# Fitting a nanobody to a nucleotidyl transferase domain

How can one binder cover a greasy helical patch while also accommodating the acidic side chains beside it? Nonpolar groups tend to favor burial, whereas carboxylates give up their water reluctantly. That was the problem this site posed for a nanobody against a polymerase nucleotidyl transferase domain-containing protein from Schaalia cardiffensis. All structures and binding effects here were computed, and none was tested experimentally.

Target: MSTSTHLTPPVVMGEIMSRADEVRAIVRAHHGTGKIAVFGSQVTGKATKESDIDLLVEFGEGTSLLDVVAAEAELSELFGRPVDIMSFRASGYAADHARRQAVLLV

Starting nanobody: QVQLVESGGGLVQAGGSLRLSCAASGSIGDFNYVGWYRQAPGKQRELVAVILRDGTTAYADSVEGRSTISSDNAKNTVYLQLSSLKPEDTAVYYCNAKRRRKSSRGPPNFYWGQGTQVTVSS

A model of the two together, with the target as the first chain:
């Protein structure tokens, strides 16, 4: 077991869920539909204090590359650590895996 | 750890041009993207241009046709060339970068510079 001193507490699934309204507002400002899910280490229980937050986001009509980049940056500032967005519509093995493990942000 | 330093801002008359620079302390090849934001007084920060590692670029409508984002890997620098400047382009301009590879453990993958002021007089 390792205990470390850190300036920023680890982000845990509960904190992500408790901020759902803020997350959804940011995503909707960038053409997101409001459908968001968490996947990756936050879901598998392998997250550490330095872990990224991995989100699946559904984007609607009019979404551009700028929307995704801006949403990532704003969410990263909200949580004080990197947020990586994957589109719910992404194709490939990694996307299929992410969708199967994901936990919806309610 | 990476530091981003913006430069090239200043005071310019409407219709003029400026080239902003974002110098990185590490290789810019390590970034998935570099973006330029701006924030005018009393307004929300706005993403105006982005360049991906593969060279793909995108621009906000507010600067499309008047701006070019580019990179120089040898200098670890990303540029934003602004032309036909208008008073409404007055803002602090910031660069932002996200590193290419992430881990479920490890240091933060995103970085912000401190900004450079652009002031366009009418």
């Amino acid at each position: 077991m390792s205990t470390s001193t850190h300036l920023t507490p680890p982000v845990v699934m509960g904190e992500i869920m408790s901020r759902a309204d803020e997350v959804r507002a940011i995503v909707r400002a960038h053409h997101g539909t409001g459908k968001i899910a968490v996947f990756g280490s936050q879901v598998t229980g392998k997250a550490t204090k330095e872990s990224d937050i991995d989100l699946l986001v559904e984007f609607g009509e009019g979404t551009s590359l700028l929307d995704v980049v801006a949403a990532e940056a704003e969410l990263s500032e909200l949580f004080g650590r990197p947020v990586d967005i994957m589109s719910f519509r992404a194709s490939g093995y990694a996307a299929d895996h992410a969708r199967r493990q994901a936990v919806l942000l309610v | 750890q990476v530091q981003l330093v913006e430069s090239g801002g200043g005071l310019v008359q409407a219709g003029g041009s400026l080239r902003l620079s974002c110098a990185a302390s590490g290789s810019i090849g390590d970034f998935n993207y570099v973006g330029w934001y701006r924030q005018a007084p009393g307004k929300q920060r706005e993403l105006v241009a982005v360049i991906l590692r593969d060279g793909t670029t995108a621009y906000a409508d507010s600067v499309e046709g008047r701006s070019t984002i580019s990179s120089d890997n040898a200098k670890n620098t990303v540029y934003l060339q602004l032309s036909s400047l208008k008073p409404e382009d007055t803002a602090v301009y910031y660069c932002n970068a996200k590193r290419r590879r992430k881990s479920s453990r490890g240091p933060p993958n995103f970085y912000w510079g401190q900004g450079t002021q652009v002031t366009v007089s009418s």

Numbering runs sequentially along each chain, without an antibody scheme. Initially, the binder's Tyr33, Leu47, Val50, Leu52 and Ala58 covered the target's Leu65, Leu66, Val69 and Ala70, while binder Arg45 and Lys98 paired with target acids. Each mutant was built on and compared with the baseline, the best design so far.

1. The model said that Leu52 to Ser with Ala58 to Met, both in CDR2, weakened the interface. Serine only grazed target Leu65, where leucine had rested, while methionine added target Ser64 to its neighbors. The binder shifted, gaining contacts elsewhere but parting its Val50 from target Val69. Lost nonpolar cover may have outweighed those gains.

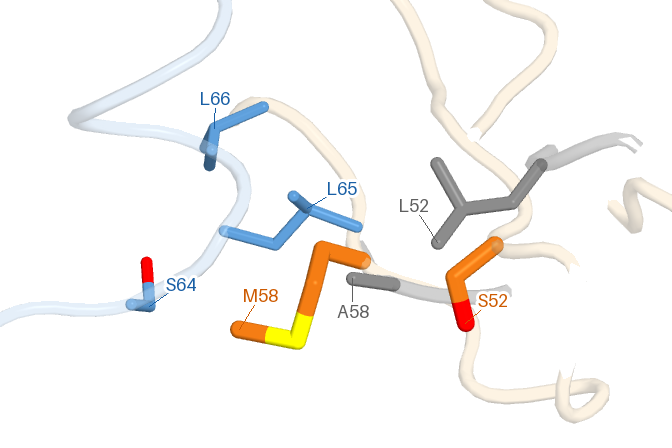
Leu52 to Ser and Ala58 to Met by target Ser64, Leu65 and Leu66, with old side chains gray, new ones orange and target residues blue. Dashes in these pictures mark polar contacts in a single prediction; the text counts only contacts that most of the models share.

2. Tyr33 to Leu in CDR1 with Phe110 to Tyr in CDR3 made predicted binding weaker. Leucine stayed against target Val69 but lost the hydrogen bond to target Glu72. Tyr110 kept contact with target Ser76 and hydrogen-bonded to the backbone of target Ala73, apparently without compensating.

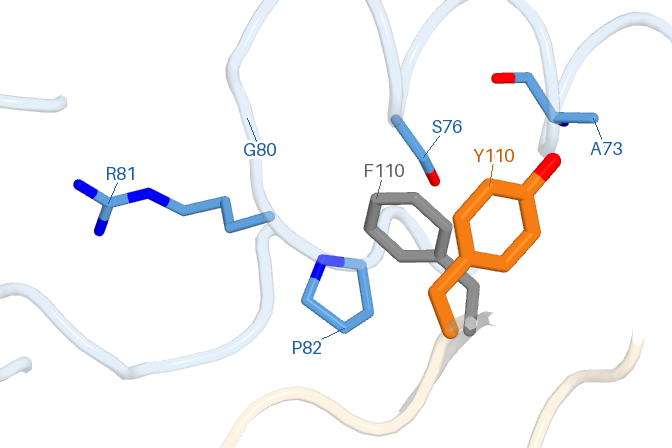
Phe110 to Tyr near target Ala73 and Ser76.

3. With Ser103 to Arg and Ser104 to Thr in CDR3, affinity was expected to stay about level. Position 103 had no lasting partner either way. Position 104 lost a backbone hydrogen bond to target Ser51, which was perhaps dispensable, or offset by binder Arg101 pairing with target Asp54.

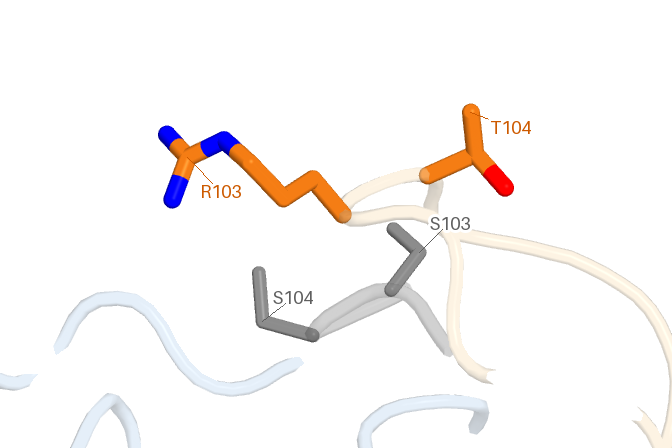
Ser103 to Arg and Ser104 to Thr, with the old binder overlaid on the new pose.

4. Following Phe110 to Val, the modeled complex showed impaired binding. Phenylalanine had leaned on target Ser76, whereas valine held no stable contact. This lone mutation suggested that a short, branched side chain could not reach the helix.

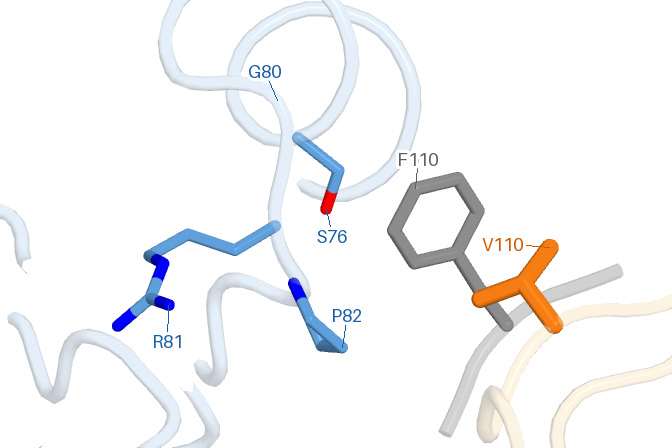
Phe110 to Val near target Ser76 and Pro82.

5. According to the model, Tyr33 to Leu with Phe110 to Arg weakened the interface. Leucine again kept only the contact with target Val69. Arginine formed a salt bridge with target Glu72 and a hydrogen bond with target Ser76, so engaging that acid from another position did not rescue the pair.

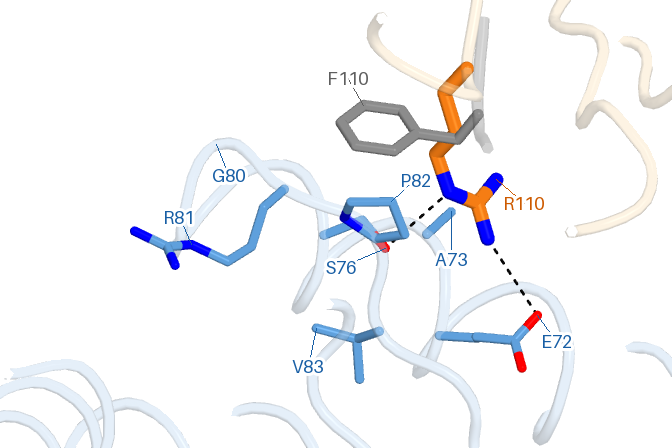
Phe110 to Arg near target Glu72 and Ser76.

6. Lys102 to Glu made little difference to predicted binding. Neither side chain settled against the target, which probably explains why this CDR3 position tolerated a charge reversal near an acidic surface.

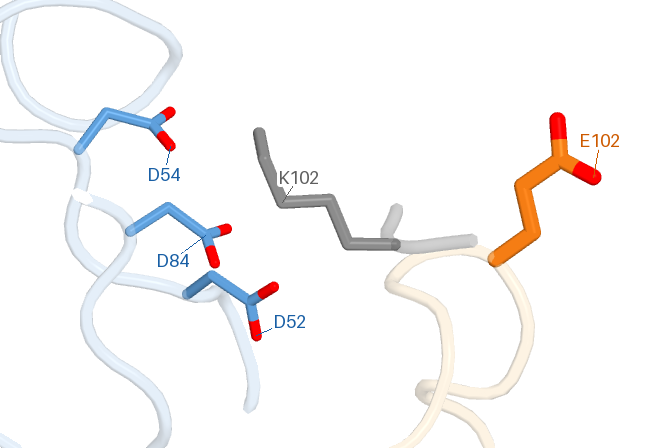
Lys102 to Glu near target Asp52, Asp54 and Asp84.

7. With Tyr33 to Ser and Ser104 to Ala, affinity was expected to fall. Ser33 engaged neither Val69 nor Glu72 on the target, and Ala104 lost the bond to target Ser51. Since mutant 3 had tolerated that last loss, removing the tyrosine was the likelier cause.

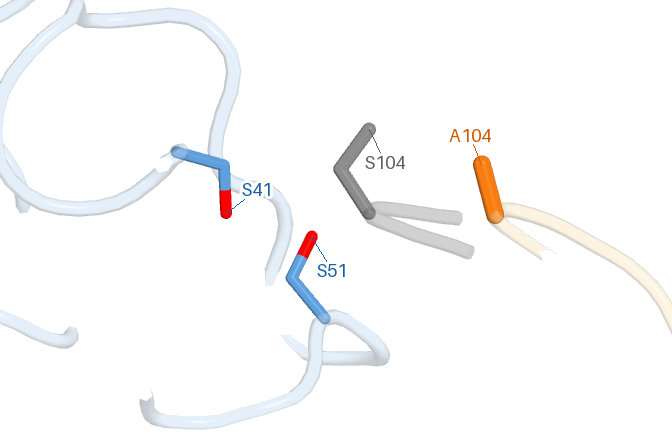
Ser104 to Ala near target Ser41 and Ser51.

8. Following Lys98 to Phe and Asn109 to Thr in CDR3, computed binding was impaired. Position 98 traded salt bridges with target Glu72 and Asp84 for packing against target Pro82. Thr109 only brushed that proline and lost asparagine's hydrogen bond to target Asp52. Binder Arg100 took over the lysine's acidic partners, but seemingly could not replace the original polar network.

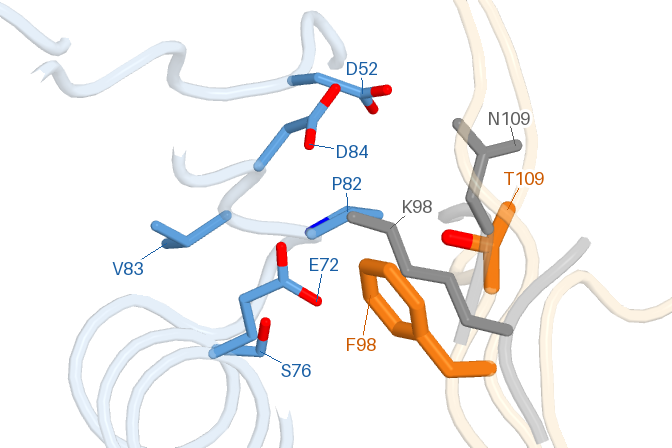
Lys98 to Phe and Asn109 to Thr near target Asp52, Glu72, Pro82 and Asp84.

9. The model said that Tyr33 to Met with Ser104 to Phe weakened the interface. Methionine covered target Val69 but had no hydroxyl to offer target Glu72. Phe104 merely skimmed target Glu50, and the bond to target Ser51 was gone.

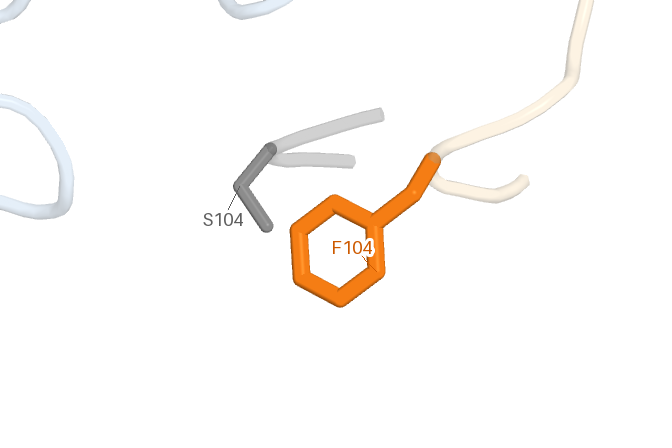
Ser104 to Phe, with the old binder overlaid on the new pose.

10. Tyr33 to Phe with Ser104 to Ala made predicted binding weaker. The ring still lay against target Val69, but the hydrogen bonds to target Glu72 and Ser51 disappeared. Phenylalanine lacks only tyrosine's hydroxyl, so that group probably mattered here, although the second mutation prevented a clean test.

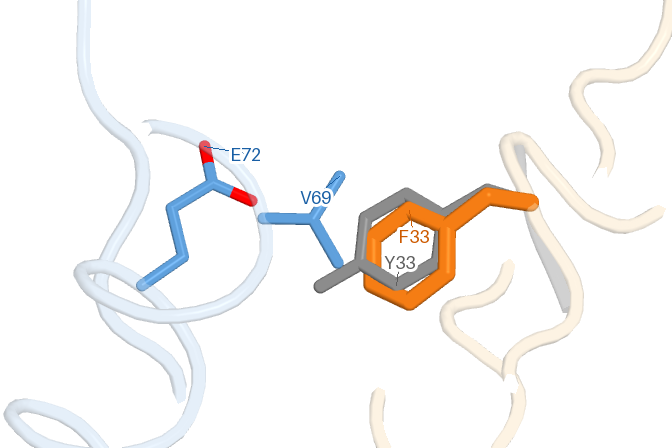
Tyr33 to Phe near target Val69 and Glu72.

11. With Ala58 to Asp and Pro108 to Gln, affinity was expected to rise, and both entered the baseline. Aspartate kept alanine's contacts with target Leu65 and Leu66, while position 108 gave up a faint touch on target Pro82. An acid can suit the exposed backbone amides at a helix's start, though neither mutation was tested alone. Binder Arg101 also paired with target Asp54, but it had done so in losing mutants too.

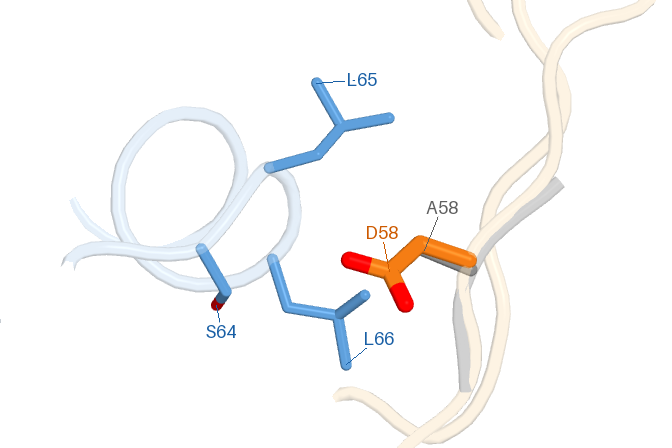
Ala58 to Asp near target Ser64, Leu65 and Leu66.

12. Following Leu52 to Met and Ser104 to Lys, modeled binding was essentially unchanged. Methionine, also nonpolar, took over leucine's contact with target Leu65. Position 104 stopped grazing target Glu50, and binder Arg101 let go of target Asp52, at no evident net cost.

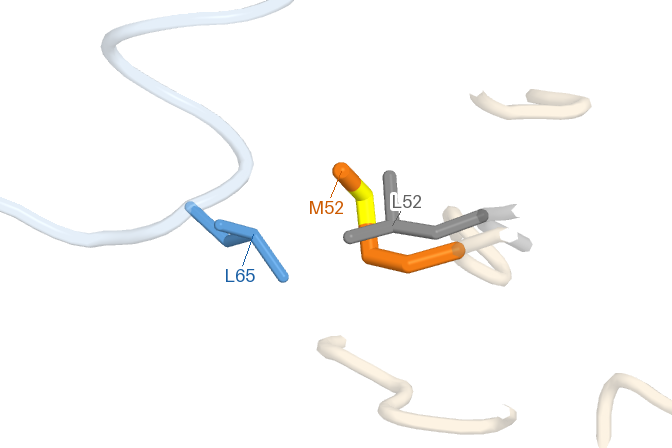
Leu52 to Met beside target Leu65.

13. In the model, Arg101 to Lys with Phe110 to His left the interface about as strong. Lysine preserved the positive charge and the salt bridges to target Asp52, Asp54 and Asp84. Histidine kept target Ala73, which phenylalanine now also touched, but lost target Ser76. Binder Lys98 dropped a hydrogen bond to the backbone of target Val83.

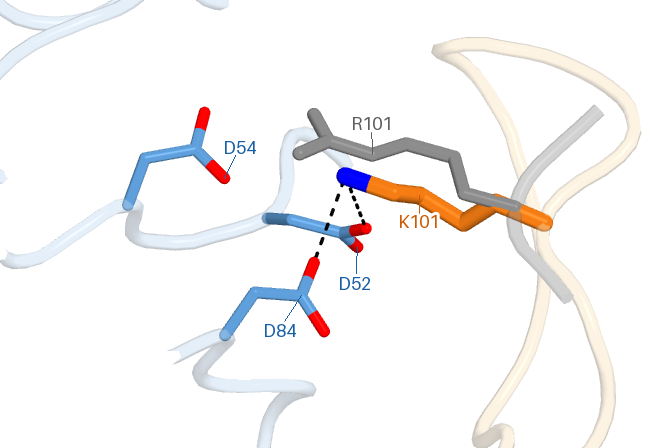
Arg101 to Lys near target Asp52, Asp54 and Asp84.

14. Pro107 to Gly made predicted binding little different. Neither residue had a lasting target contact, and CDR3 apparently did not need proline's stiffness here.

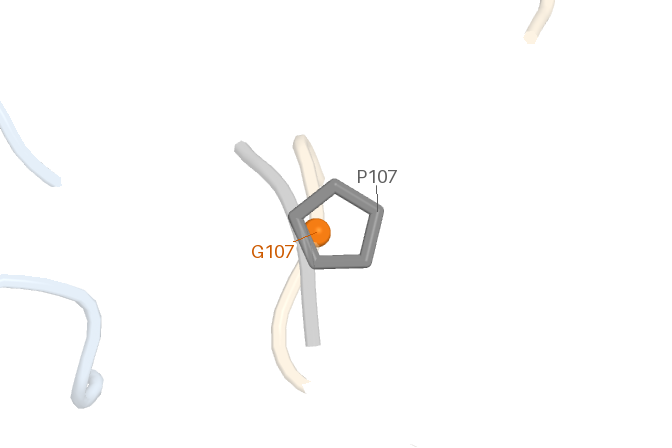
Pro107 to Gly, with no target residue close enough to draw.

15. With Phe110 to Gln, affinity was expected to increase, and the mutation joined the baseline. Glutamine stayed against target Ala73 and gave up target Ser76, so the contacts did not explain the gain. A long polar side chain may have suited these surroundings better than a greasy ring.

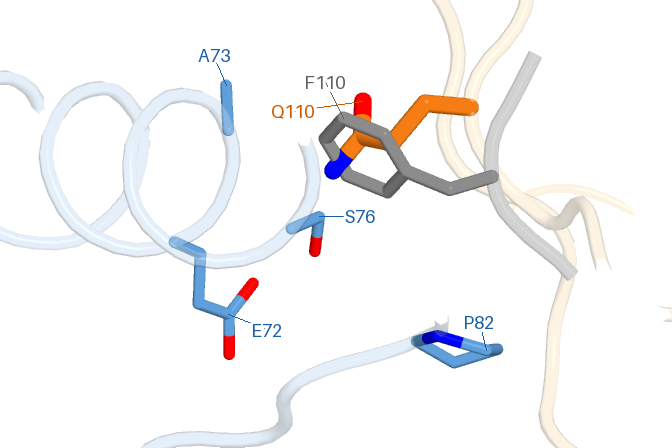
Phe110 to Gln near target Glu72, Ala73 and Ser76.

16. Following Arg105 to Thr in CDR3, computed binding held roughly steady. Arginine had only skimmed target Thr48, Glu50 and Ser51, so there was probably little to lose when threonine found no partner. The bridge from binder Arg101 to target Asp52 also lapsed.

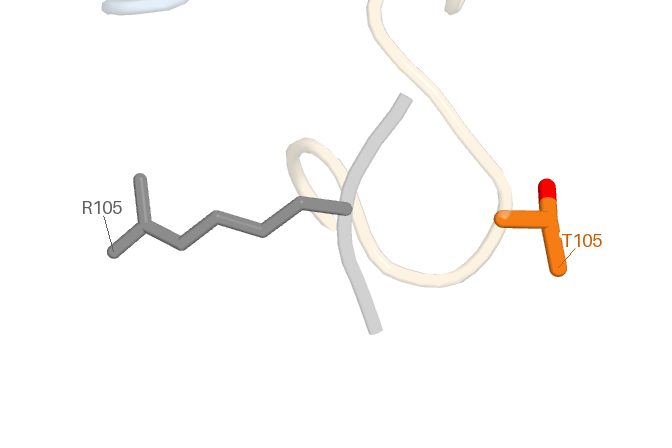
Arg105 to Thr, with the old binder overlaid on the new pose.

17. The model said that Tyr33 to Thr with Pro107 to Tyr weakened the interface greatly. Threonine still touched target Val69, by now tyrosine's only steady partner. Position 107 stopped brushing target Gly80, Arg81 and Pro82, while binder Arg101 lost its bridge to target Asp52 and leaned on target Asp84. These changes hardly explained so large a drop. Losing bulk at 33 was one possibility, and adding it at 107 another.

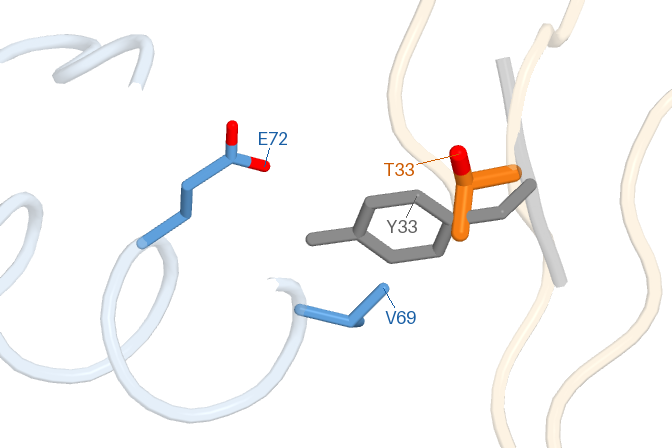
Tyr33 to Thr near target Val69 and Glu72.

18. Tyr59 to Arg in CDR2 with Arg101 to Gly made no clear difference to predicted binding. Position 59 grazed target Leu66 either way. Glycine erased the salt bridges to target Asp52, Asp54 and Asp84, but binder Lys102 picked up target Asp54 and may have compensated.

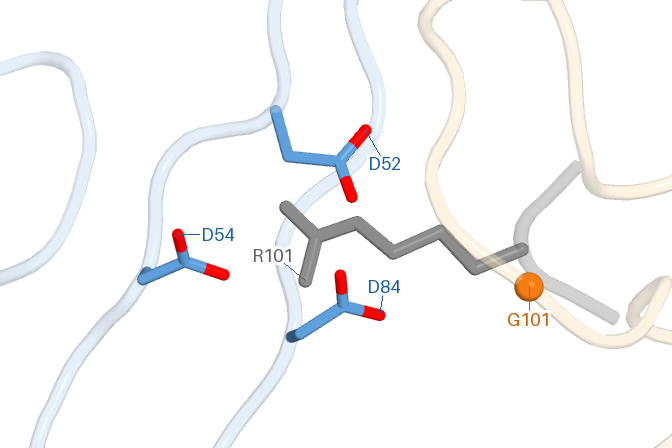
Arg101 to Gly near target Asp52, Asp54 and Asp84.

19. With Ile28 to Leu and Asn109 to Asp, affinity was expected to increase, and both were kept. Position 28 in CDR1 had no stable target contact before or after. Asp109 stayed against target Pro82 but put a negative charge near target Asp84, normally a liability. The contacts left this gain unexplained, and neither mutation could be credited alone.

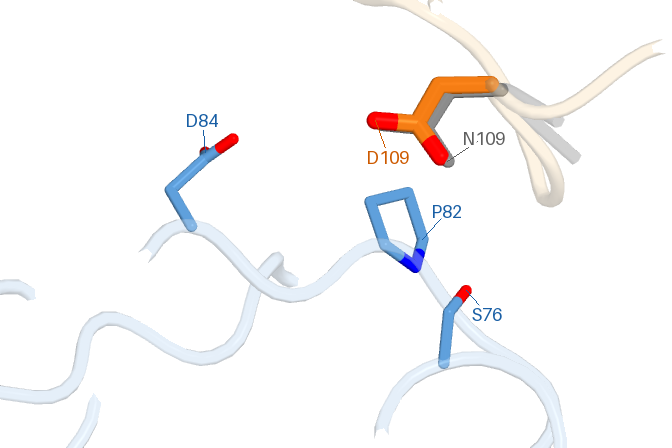
Asn109 to Asp near target Ser76, Pro82 and Asp84.

Mutant 19 was the best design overall, carrying Ile28 to Leu, Ala58 to Asp, Pro108 to Gln, Asn109 to Asp and Phe110 to Gln. It was predicted to bind far better than the start. In its confidently modeled interface, binder Asp58 hydrogen-bonded to the backbone of target Leu65.

Final nanobody: QVQLVESGGGLVQAGGSLRLSCAASGSLGDFNYVGWYRQAPGKQRELVAVILRDGTTDYADSVEGRSTISSDNAKNTVYLQLSSLKPEDTAVYYCNAKRRRKSSRGPQDQYWGQGTQVTVSS

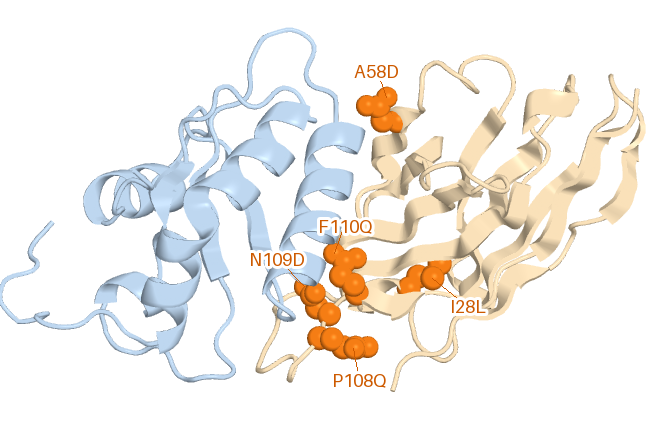
The final complex, with the target pale blue, the binder pale orange and side chains that differ from the start as orange spheres.

The predictions favored nonpolar cover for the target's Leu65, Leu66, Val69 and Ala70, supplied by binder Tyr33, Leu47, Val50 and Leu52, with methionine tolerated at 52. Around that patch they favored binder Gln110 and, each alongside another mutation, Asp58 and Asp109. Positive binder side chains met the acids: Arg45, never varied, paired with target Glu77, Lys98 with target Glu72 and Asp84, and the more replaceable Arg101 with the target's aspartate cluster.

The predictions argued against valine at binder position 110 and, from paired mutations only, against serine at 52, phenylalanine at 98 and every tested replacement of Tyr33. Binder positions 102 to 105 looked comparatively forgiving. Overall, they favored keeping the helix covered and Lys98 in place over simply collecting more salt bridges.